Substitutions in a nanobody directed at a bacterial ubiquitin-like domain

A phenylalanine on a β-strand marks the site examined here, on a ubiquitin-like domain-containing protein from Eubacteriales. The binder was a nanobody (VHH), numbered sequentially along its chain and not by an antibody scheme. All structures and all gains or losses in binding were computational predictions, and none was checked by experiment.

Target sequence: MILVDVYIPAVDQTYDFRLEESCCPDVITGEICEMAEQKEQMIPGKKEQLLLFDASTGRMLLRDRTLTENGVADGHLLIMV

Starting nanobody sequence: QVQLVESGGGVVQTGDSLMLSCTVSGHTSSILVMGWFRQTPRKQREFVAAIFRPTGGTIYGNSVKGRFTVSRDNAKNMVYLRMNSLKPEDTAVYFCAVVLQFGEDLRLPEDYDYWGQGTQVTVSS

Folding the sequences together gives this model.
Amino acid sequence: MILVDVYIPAVDQTYDFRLEESCCPDVITGEICEMAEQKEQMIPGKKEQLLLFDASTGRMLLRDRTLTENGVADGHLLIMV
Amino acid sequence: QVQLVESGGGVVQTGDSLMLSCTVSGHTSSILVMGWFRQTPRKQREFVAAIFRPTGGTIYGNSVKGRFTVSRDNAKNMVYLRMNSLKPEDTAVYFCAVVLQFGEDLRLPEDYDYWGQGTQVTVSS
Repeated sequence: MILVDVYIPAVDQTYDFRLEESCCPDVITGEICEMAEQKEQMIPGKKEQLLLFDASTGRMLLRDRTLTENGVADGHLLIMV
Repeated sequence: QVQLVESGGGVVQTGDSLMLSCTVSGHTSSILVMGWFRQTPRKQREFVAAIFRPTGGTIYGNSVKGRFTVSRDNAKNMVYLRMNSLKPEDTAVYFCAVVLQFGEDLRLPEDYDYWGQGTQVTVSS
């Protein structure tokens, strides 16, 4: 399990996640979109086009690799755009 | 359209401190990252430091970690680089740059959209 924070500039909100190291980025973007729909918030763009950038490593996450393969570690801050 | 102007460069001695400033103007609301690079005549631009405008998070190049600090003042649209414990190896032209759309890696100069003209820092032994 790793803990990450995800900041979404478009709505100025941060979500906390506890995830398995083997998860892929699409788990995070999918869950954020589901939570936003429950709150009737609009996140700009299509769900499948959302990207995650790791502010701790300075690198974009590759969607076909796990979080740990992307270098994501406990306490990292991700930015969804 | 964003314009960047660096200032604060000069000649200092080994072990000294120096602070660089970068004034950012234009359409600044879209800026995601404000960064510093440096260049010597024989090398490509080297990543020094960056700060995320919305969160204040920072990333440092390995050669400057622990000695340099990047900071910002969003009200003044400025980014700063405080350089401590300067060495002759830190002699370079220092550039301010900004990211409006994320690329693959913040350390790559090609991922930055706008650049300043640079300011010379010379560290004497």

That phenylalanine, target Phe53, shared the site with the strand residues Tyr7, Gly58, Arg59, Met60, Leu77, Ile79 and Val81, and the loop residues Pro9, Ala55, Ser56 and Thr57. The starting nanobody touched it through Phe52 in CDR2 and Phe102 and Leu106 in CDR3. The backbones of binder Glu104 and Leu106 formed hydrogen bonds with those of target Met60 and Gly58, respectively. Each design was made from, and compared with, the working design, meaning the strongest candidate up to that point. Substitutions always refer to the nanobody.

1. T55V outperformed the starting design in silico. In CDR2, Thr55 had rested against target Leu77, and Val55 reached Tyr7 as well. Valine has the shape of threonine with a methyl in place of the hydroxyl, which probably suited these largely nonpolar neighbors. The gain came despite the loss of a salt bridge between binder Asp105 and target Arg59. This became the working design.

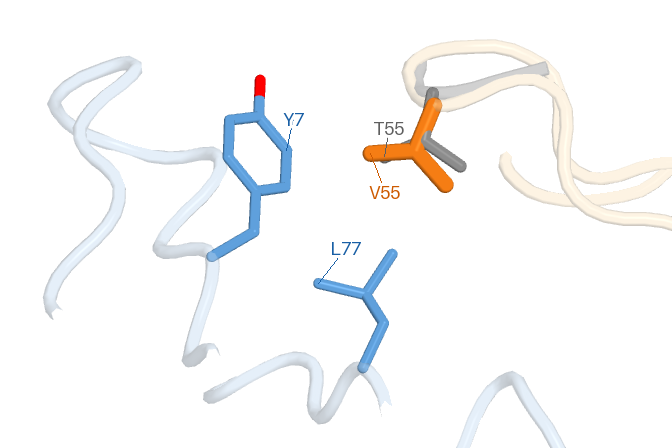
T55V beside target Tyr7 and Leu77, with the old side chain in gray, the new one in orange and target residues in blue. Only one of the repeated predictions is pictured each time, with dashes for its possible hydrogen bonds; the description keeps to bonds found in a majority of the models.

2. V55T+R107I underperformed in silico by a wide margin and could not be placed reliably on the target. Thr55 had been tolerated at the start, so suspicion fell on CDR3 position 107. Arg107 lay near the similarly charged target Arg59, but it also formed a hydrogen bond to the backbone of target Thr57, which an isoleucine side chain cannot do.

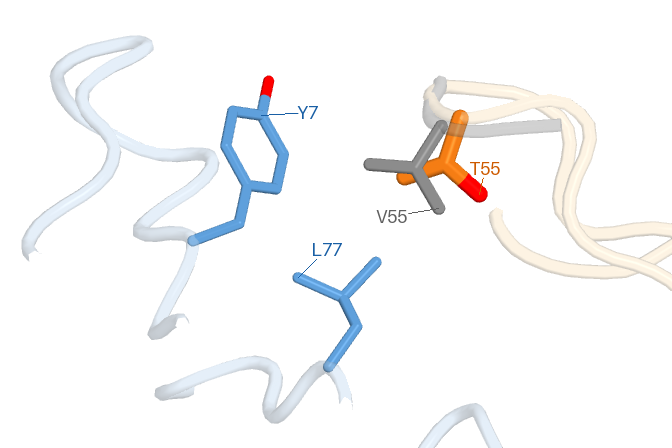
V55T overlaid on the working design's pose, with target Tyr7 and Leu77.

3. D105Y+L106Q fell far short of the working design in silico, and its binding mode was uncertain. In CDR3, Asp105 had lain against target Arg59, and Leu106 against Phe53 and Gly58. Removing an acid beside an arginine and putting a polar amide beside an aromatic ring could each have contributed.

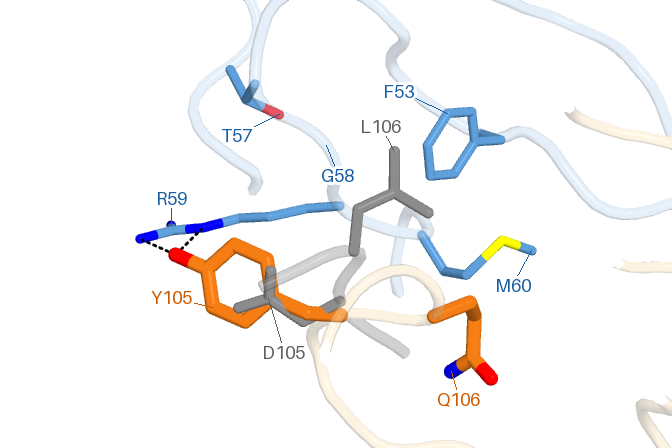
D105Y+L106Q with target Phe53, Gly58 and Arg59.

4. D105R+L106S also underperformed heavily in silico, with no dependable model of the complex. Arg105 would bring a positive charge toward target Arg59, while the small, polar Ser106 would cover less of Phe53 than leucine had. The two effects could not be separated.

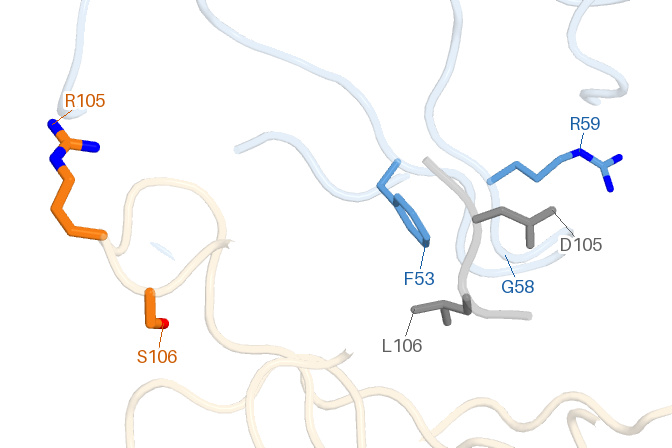
D105R+L106S superimposed on the earlier pose, near target Phe53, Gly58 and Arg59.

5. With F102P+G103R, the design underperformed severely in silico and its orientation was unresolved. Phe102 had covered target Phe53, Ile79 and Val81, whereas Gly103 only grazed Phe53 and Met60. Proline would give up much of that hydrophobic cover, and both substitutions may have constrained the CDR3 backbone just ahead of its hydrogen bond to target Met60.

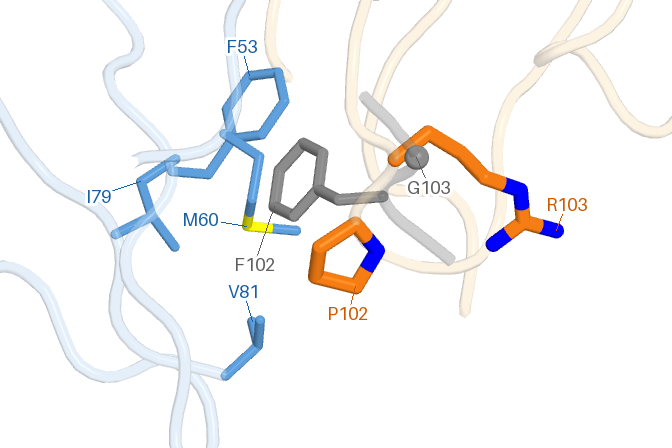
F102P+G103R laid over the earlier pose, with target Phe53, Met60, Ile79 and Val81.

6. F102W+L106D performed far below the working design in silico and yielded no trustworthy complex. Both original residues had touched target Phe53. Tryptophan may have been too bulky there, and aspartate would place a charge against a nonpolar surface, but neither was tested alone.

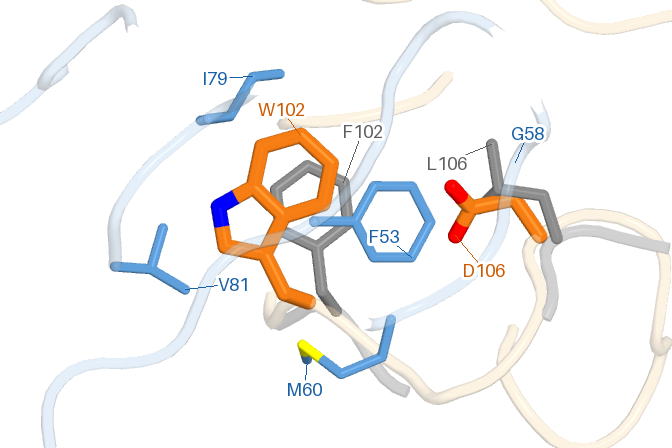
F102W+L106D mapped onto the earlier pose, with target Phe53, Gly58, Ile79 and Val81.

7. F52H+F102L performed about level with the working design in silico. His52 kept the contacts of Phe52 with target Phe53 and Ala55, lost Ile79, and added a hydrogen bond to the Ala55 backbone. Leu102 held target Phe53 and Ile79 but not Val81, and the salt bridge from binder Asp105 to target Arg59 returned. Polar gains may have offset the reduced hydrophobic contact. The pair was not kept.

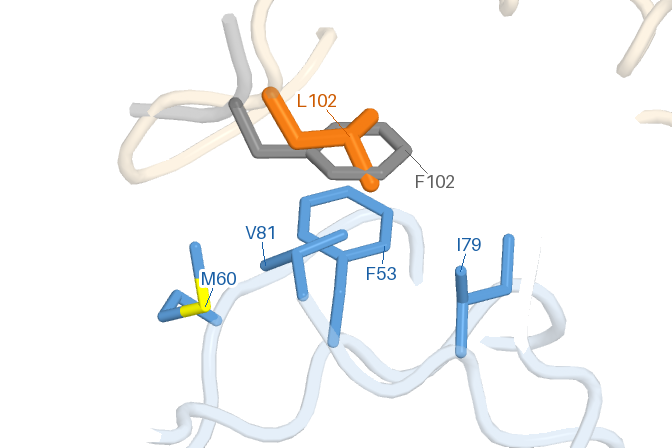
F102L with target Phe53, Met60, Ile79 and Val81.

8. G57Q+G103Q outperformed the working design in silico. In CDR2, Gly57 had made no consistent contact, whereas Gln57 lay against target Ala55. In CDR3, Gln103 merely brushed target Met60. The added contact with the target loop offered a plausible explanation, although the share of each glutamine remained unknown. Both were carried forward.

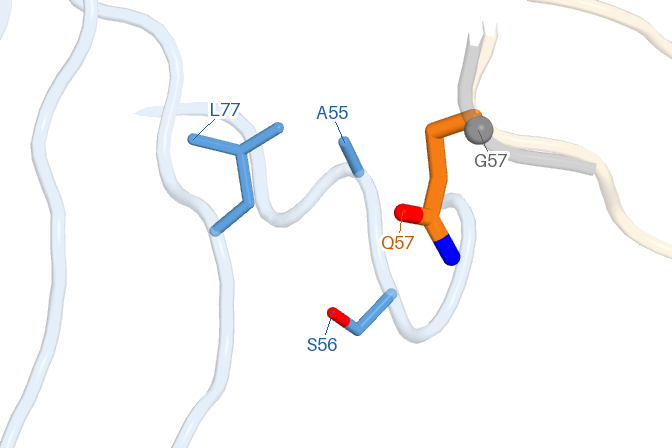
G57Q with target Ala55, Ser56 and Leu77.

9. P54R+Q57I underperformed markedly in silico, and the nanobody settled in a different position. In CDR2, Pro54 had rested on target Tyr7, whereas Arg54 formed hydrogen bonds to the backbones of target Pro44 and Val81. Ile57 met target Pro9 and Ile79 in place of Ala55. Binder Phe52 traded target Ala55 and Ile79 for Met60 and Val81, and binder Val55 left Tyr7. The new contacts apparently did not make up for the original CDR2 fit.

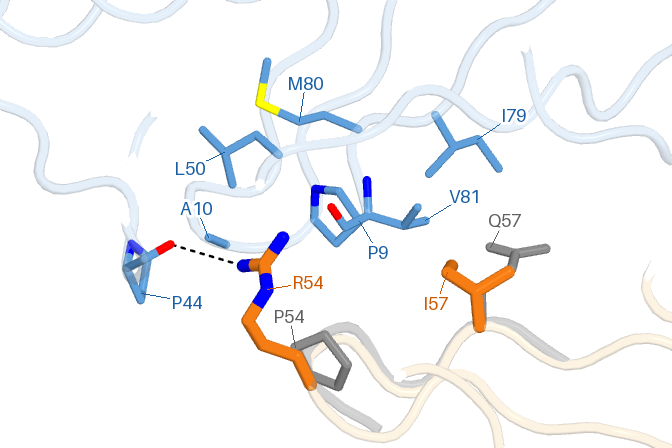
P54R+Q57I with the previous binder laid onto the new pose, near target Pro9, Pro44, Ile79 and Val81.

10. In silico, I59L+F102L outperformed the working design. In CDR2, Ile59 had only skimmed target residues 55 to 58, whereas Leu59 settled against target Thr57. Leu102 again touched target Phe53 and Ile79 without Val81. Elsewhere, binder Leu32 in CDR1 gained target Pro9, and binder Phe52 lost Ile79. The leucines may have allowed a better overall seating, but neither could be credited alone. Both entered the working design.

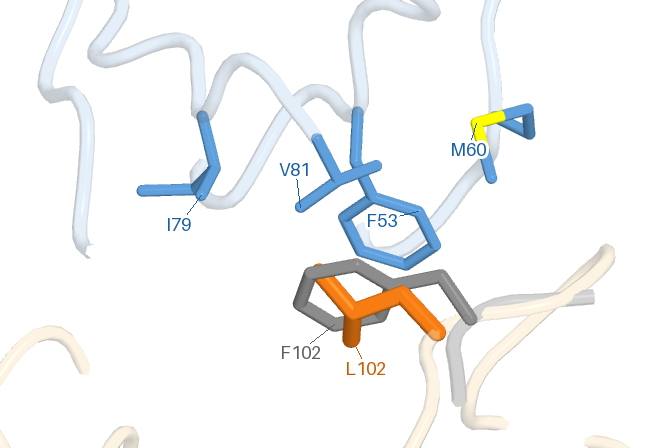
F102L near target Phe53, Met60, Ile79 and Val81.

11. L102E underperformed by a large margin in silico, leaving no reliable placement. Leu102 had sat against target Phe53 and Ile79. A carboxylate there would probably have to shed water without finding a polar partner, and this single substitution pointed to a need for nonpolar contact.

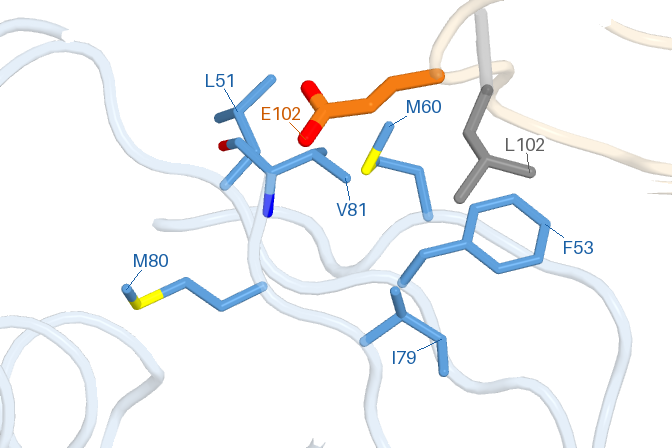
L102E overlaid on the earlier pose, with target Leu51, Phe53, Ile79 and Val81.

12. D105W+L106T trailed the working design badly in silico. Trp105 touched target Gly58 in addition to Arg59, and Thr106 kept the partners and backbone hydrogen bond of Leu106. Binder Phe52 and Gln57 even gained target Ile79 and Ser56, respectively. However, binder Arg107 lost its hydrogen bond to target Thr57. That loss, the missing acid or the smaller side chain against target Phe53 may have outweighed the additions.

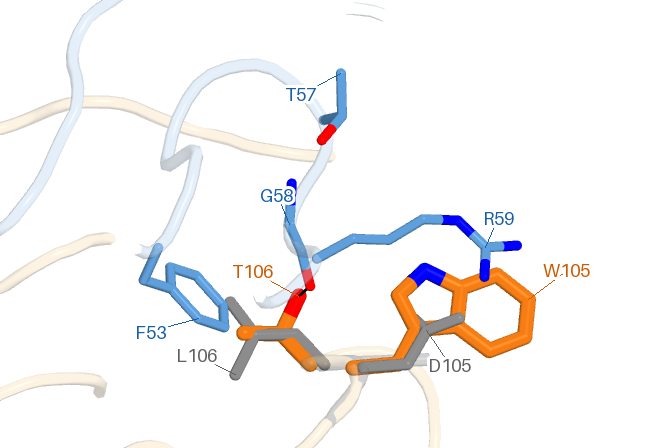
D105W+L106T with target Phe53, Thr57, Gly58 and Arg59.

13. F52N greatly underperformed in silico, and the complex could not be modelled with confidence. Phe52 had lain against target Phe53 and Ala55. Since the polar histidine had been tolerated in design 7, the loss of a ring seemed a likelier cause than polarity alone.

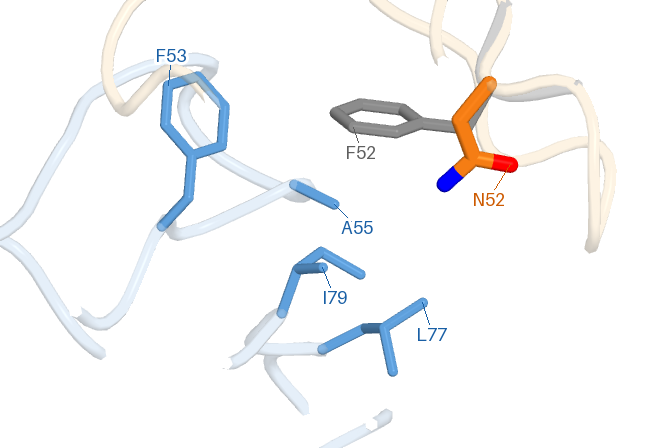
F52N superimposed on the earlier pose, with target Phe53, Ala55, Leu77 and Ile79.

14. L102V+Q103N underperformed in silico. Val102 kept target Phe53 but touched Val81 in place of Ile79, while Asn103, like glutamine, stayed at the fringe of the interface. Binder Leu32 lost target Pro9. The shorter valine may have filled the hydrophobic patch less well, though an effect of asparagine was not excluded.

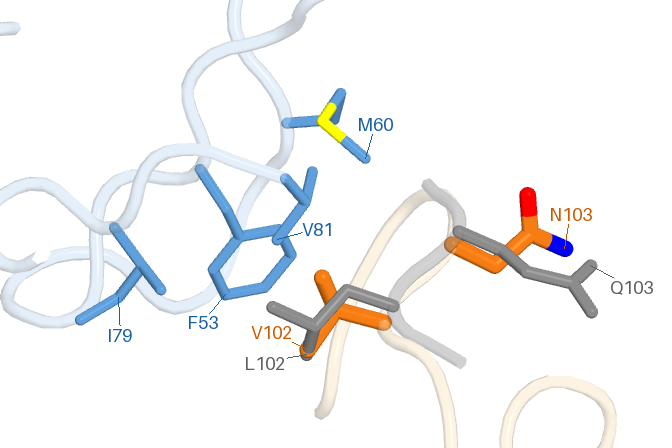
L102V+Q103N with target Phe53, Met60, Ile79 and Val81.

15. On its own, L102M underperformed the working design in silico. Met102 also retained target Phe53 and exchanged Ile79 for Val81, while binder Phe52 regained Ile79. These contacts did not clearly explain the decline. The flexible, unbranched methionine may simply have fitted less snugly than leucine.

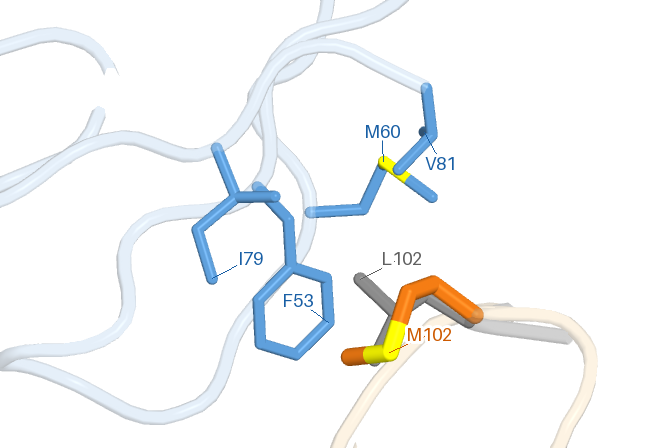
L102M beside target Phe53, Met60, Ile79 and Val81.

16. L102G produced a design that underperformed drastically in silico and had no well-defined binding mode. Glycine removed the side chain that had covered target Phe53 and Ile79, and may also have loosened CDR3. Together with L102E, this suggested that the position needed hydrophobic bulk and not merely the absence of charge.

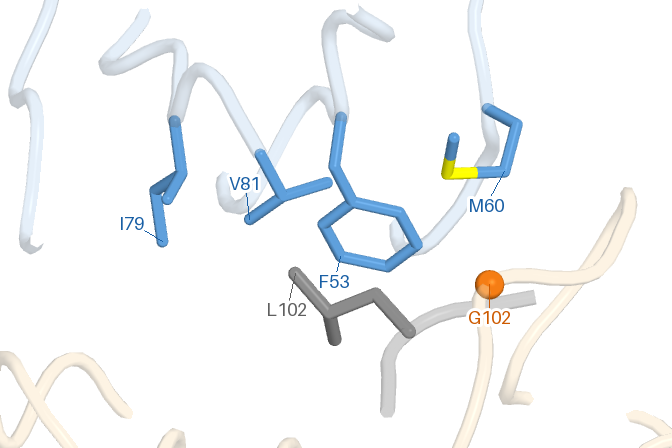
L102G laid over the earlier pose, with target Phe53, Met60, Ile79 and Val81.

17. F52M+L102M lagged far behind the working design in silico. Met52 kept target Ala55 but lost Phe53, Met102 touched only Phe53, and binder Leu32 left target Pro9. The drop exceeded that for L102M alone, suggesting a further cost from removing the ring at position 52.

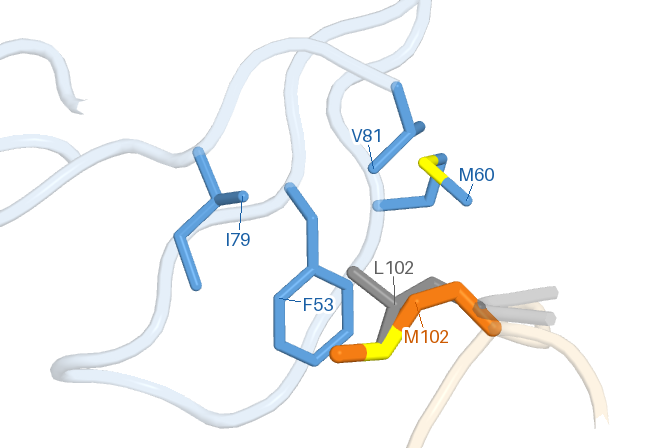
L102M with target Phe53, Met60, Ile79 and Val81.

18. F52I+L106M underperformed substantially in silico. Ile52 touched target Ala55 and Ile79 but no longer Phe53, and binder Leu32 again lost target Pro9. Met106 preserved the contacts of leucine with target Phe53 and Gly58, including the backbone hydrogen bond. The result was consistent with a preference for a ring at position 52, although Met106 may have shared in the loss.

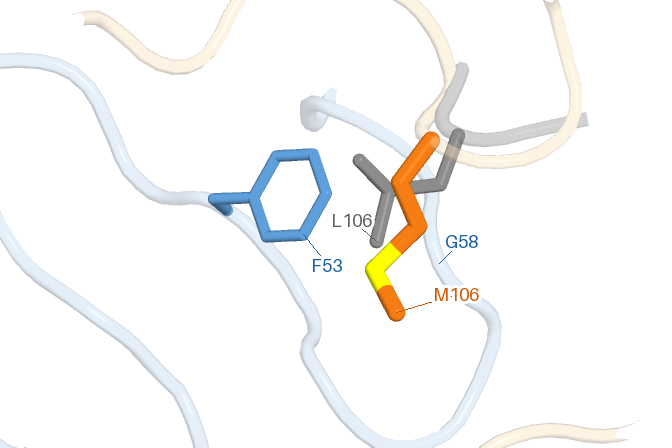
L106M with target Phe53 and Gly58.

Design 10 was the best overall, carrying T55V+G57Q+I59L+F102L+G103Q. It far outperformed the starting nanobody in silico, and its interface was predicted with confidence.

Final nanobody sequence: QVQLVESGGGVVQTGDSLMLSCTVSGHTSSILVMGWFRQTPRKQREFVAAIFRPVGQTLYGNSVKGRFTVSRDNAKNMVYLRMNSLKPEDTAVYFCAVVLQLQEDLRLPEDYDYWGQGTQVTVSS

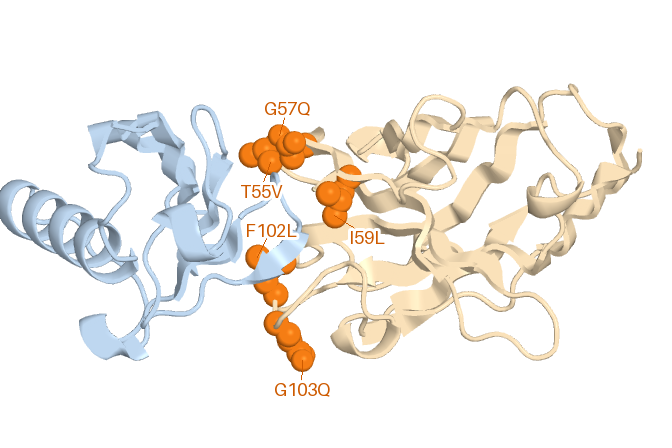
The final complex, with the target in pale blue, the binder in pale orange and side chains that differ from the start as orange spheres.

The predictions favored a binder that surrounded target Phe53 with side chains from positions 52, 102 and 106. Position 52 appeared to need an aromatic ring, with phenylalanine retained and histidine tolerated in one pairing. At 102, facing target Phe53 and Ile79, leucine was preferred to methionine and much preferred to glycine or glutamate, and phenylalanine was also workable. Leucine was retained at 106, although its replacements were tested only in pairs.

Around this core, the models favored binder Pro54 and the nonpolar Val55 against target Tyr7 and Leu77. Binder Gln57 and Leu59 against target Ala55 and Thr57, and Leu32 against target Pro9, accompanied the predicted gains. CDR3 kept its backbone hydrogen bonds to target Gly58 and Met60, and every design that replaced binder Asp105 or Arg107 fared much worse, always alongside another substitution. The predictions argued against charged or very small side chains at the hydrophobic center, against giving up the ring at 52, and against counting an extra contact or salt bridge as an improvement in itself.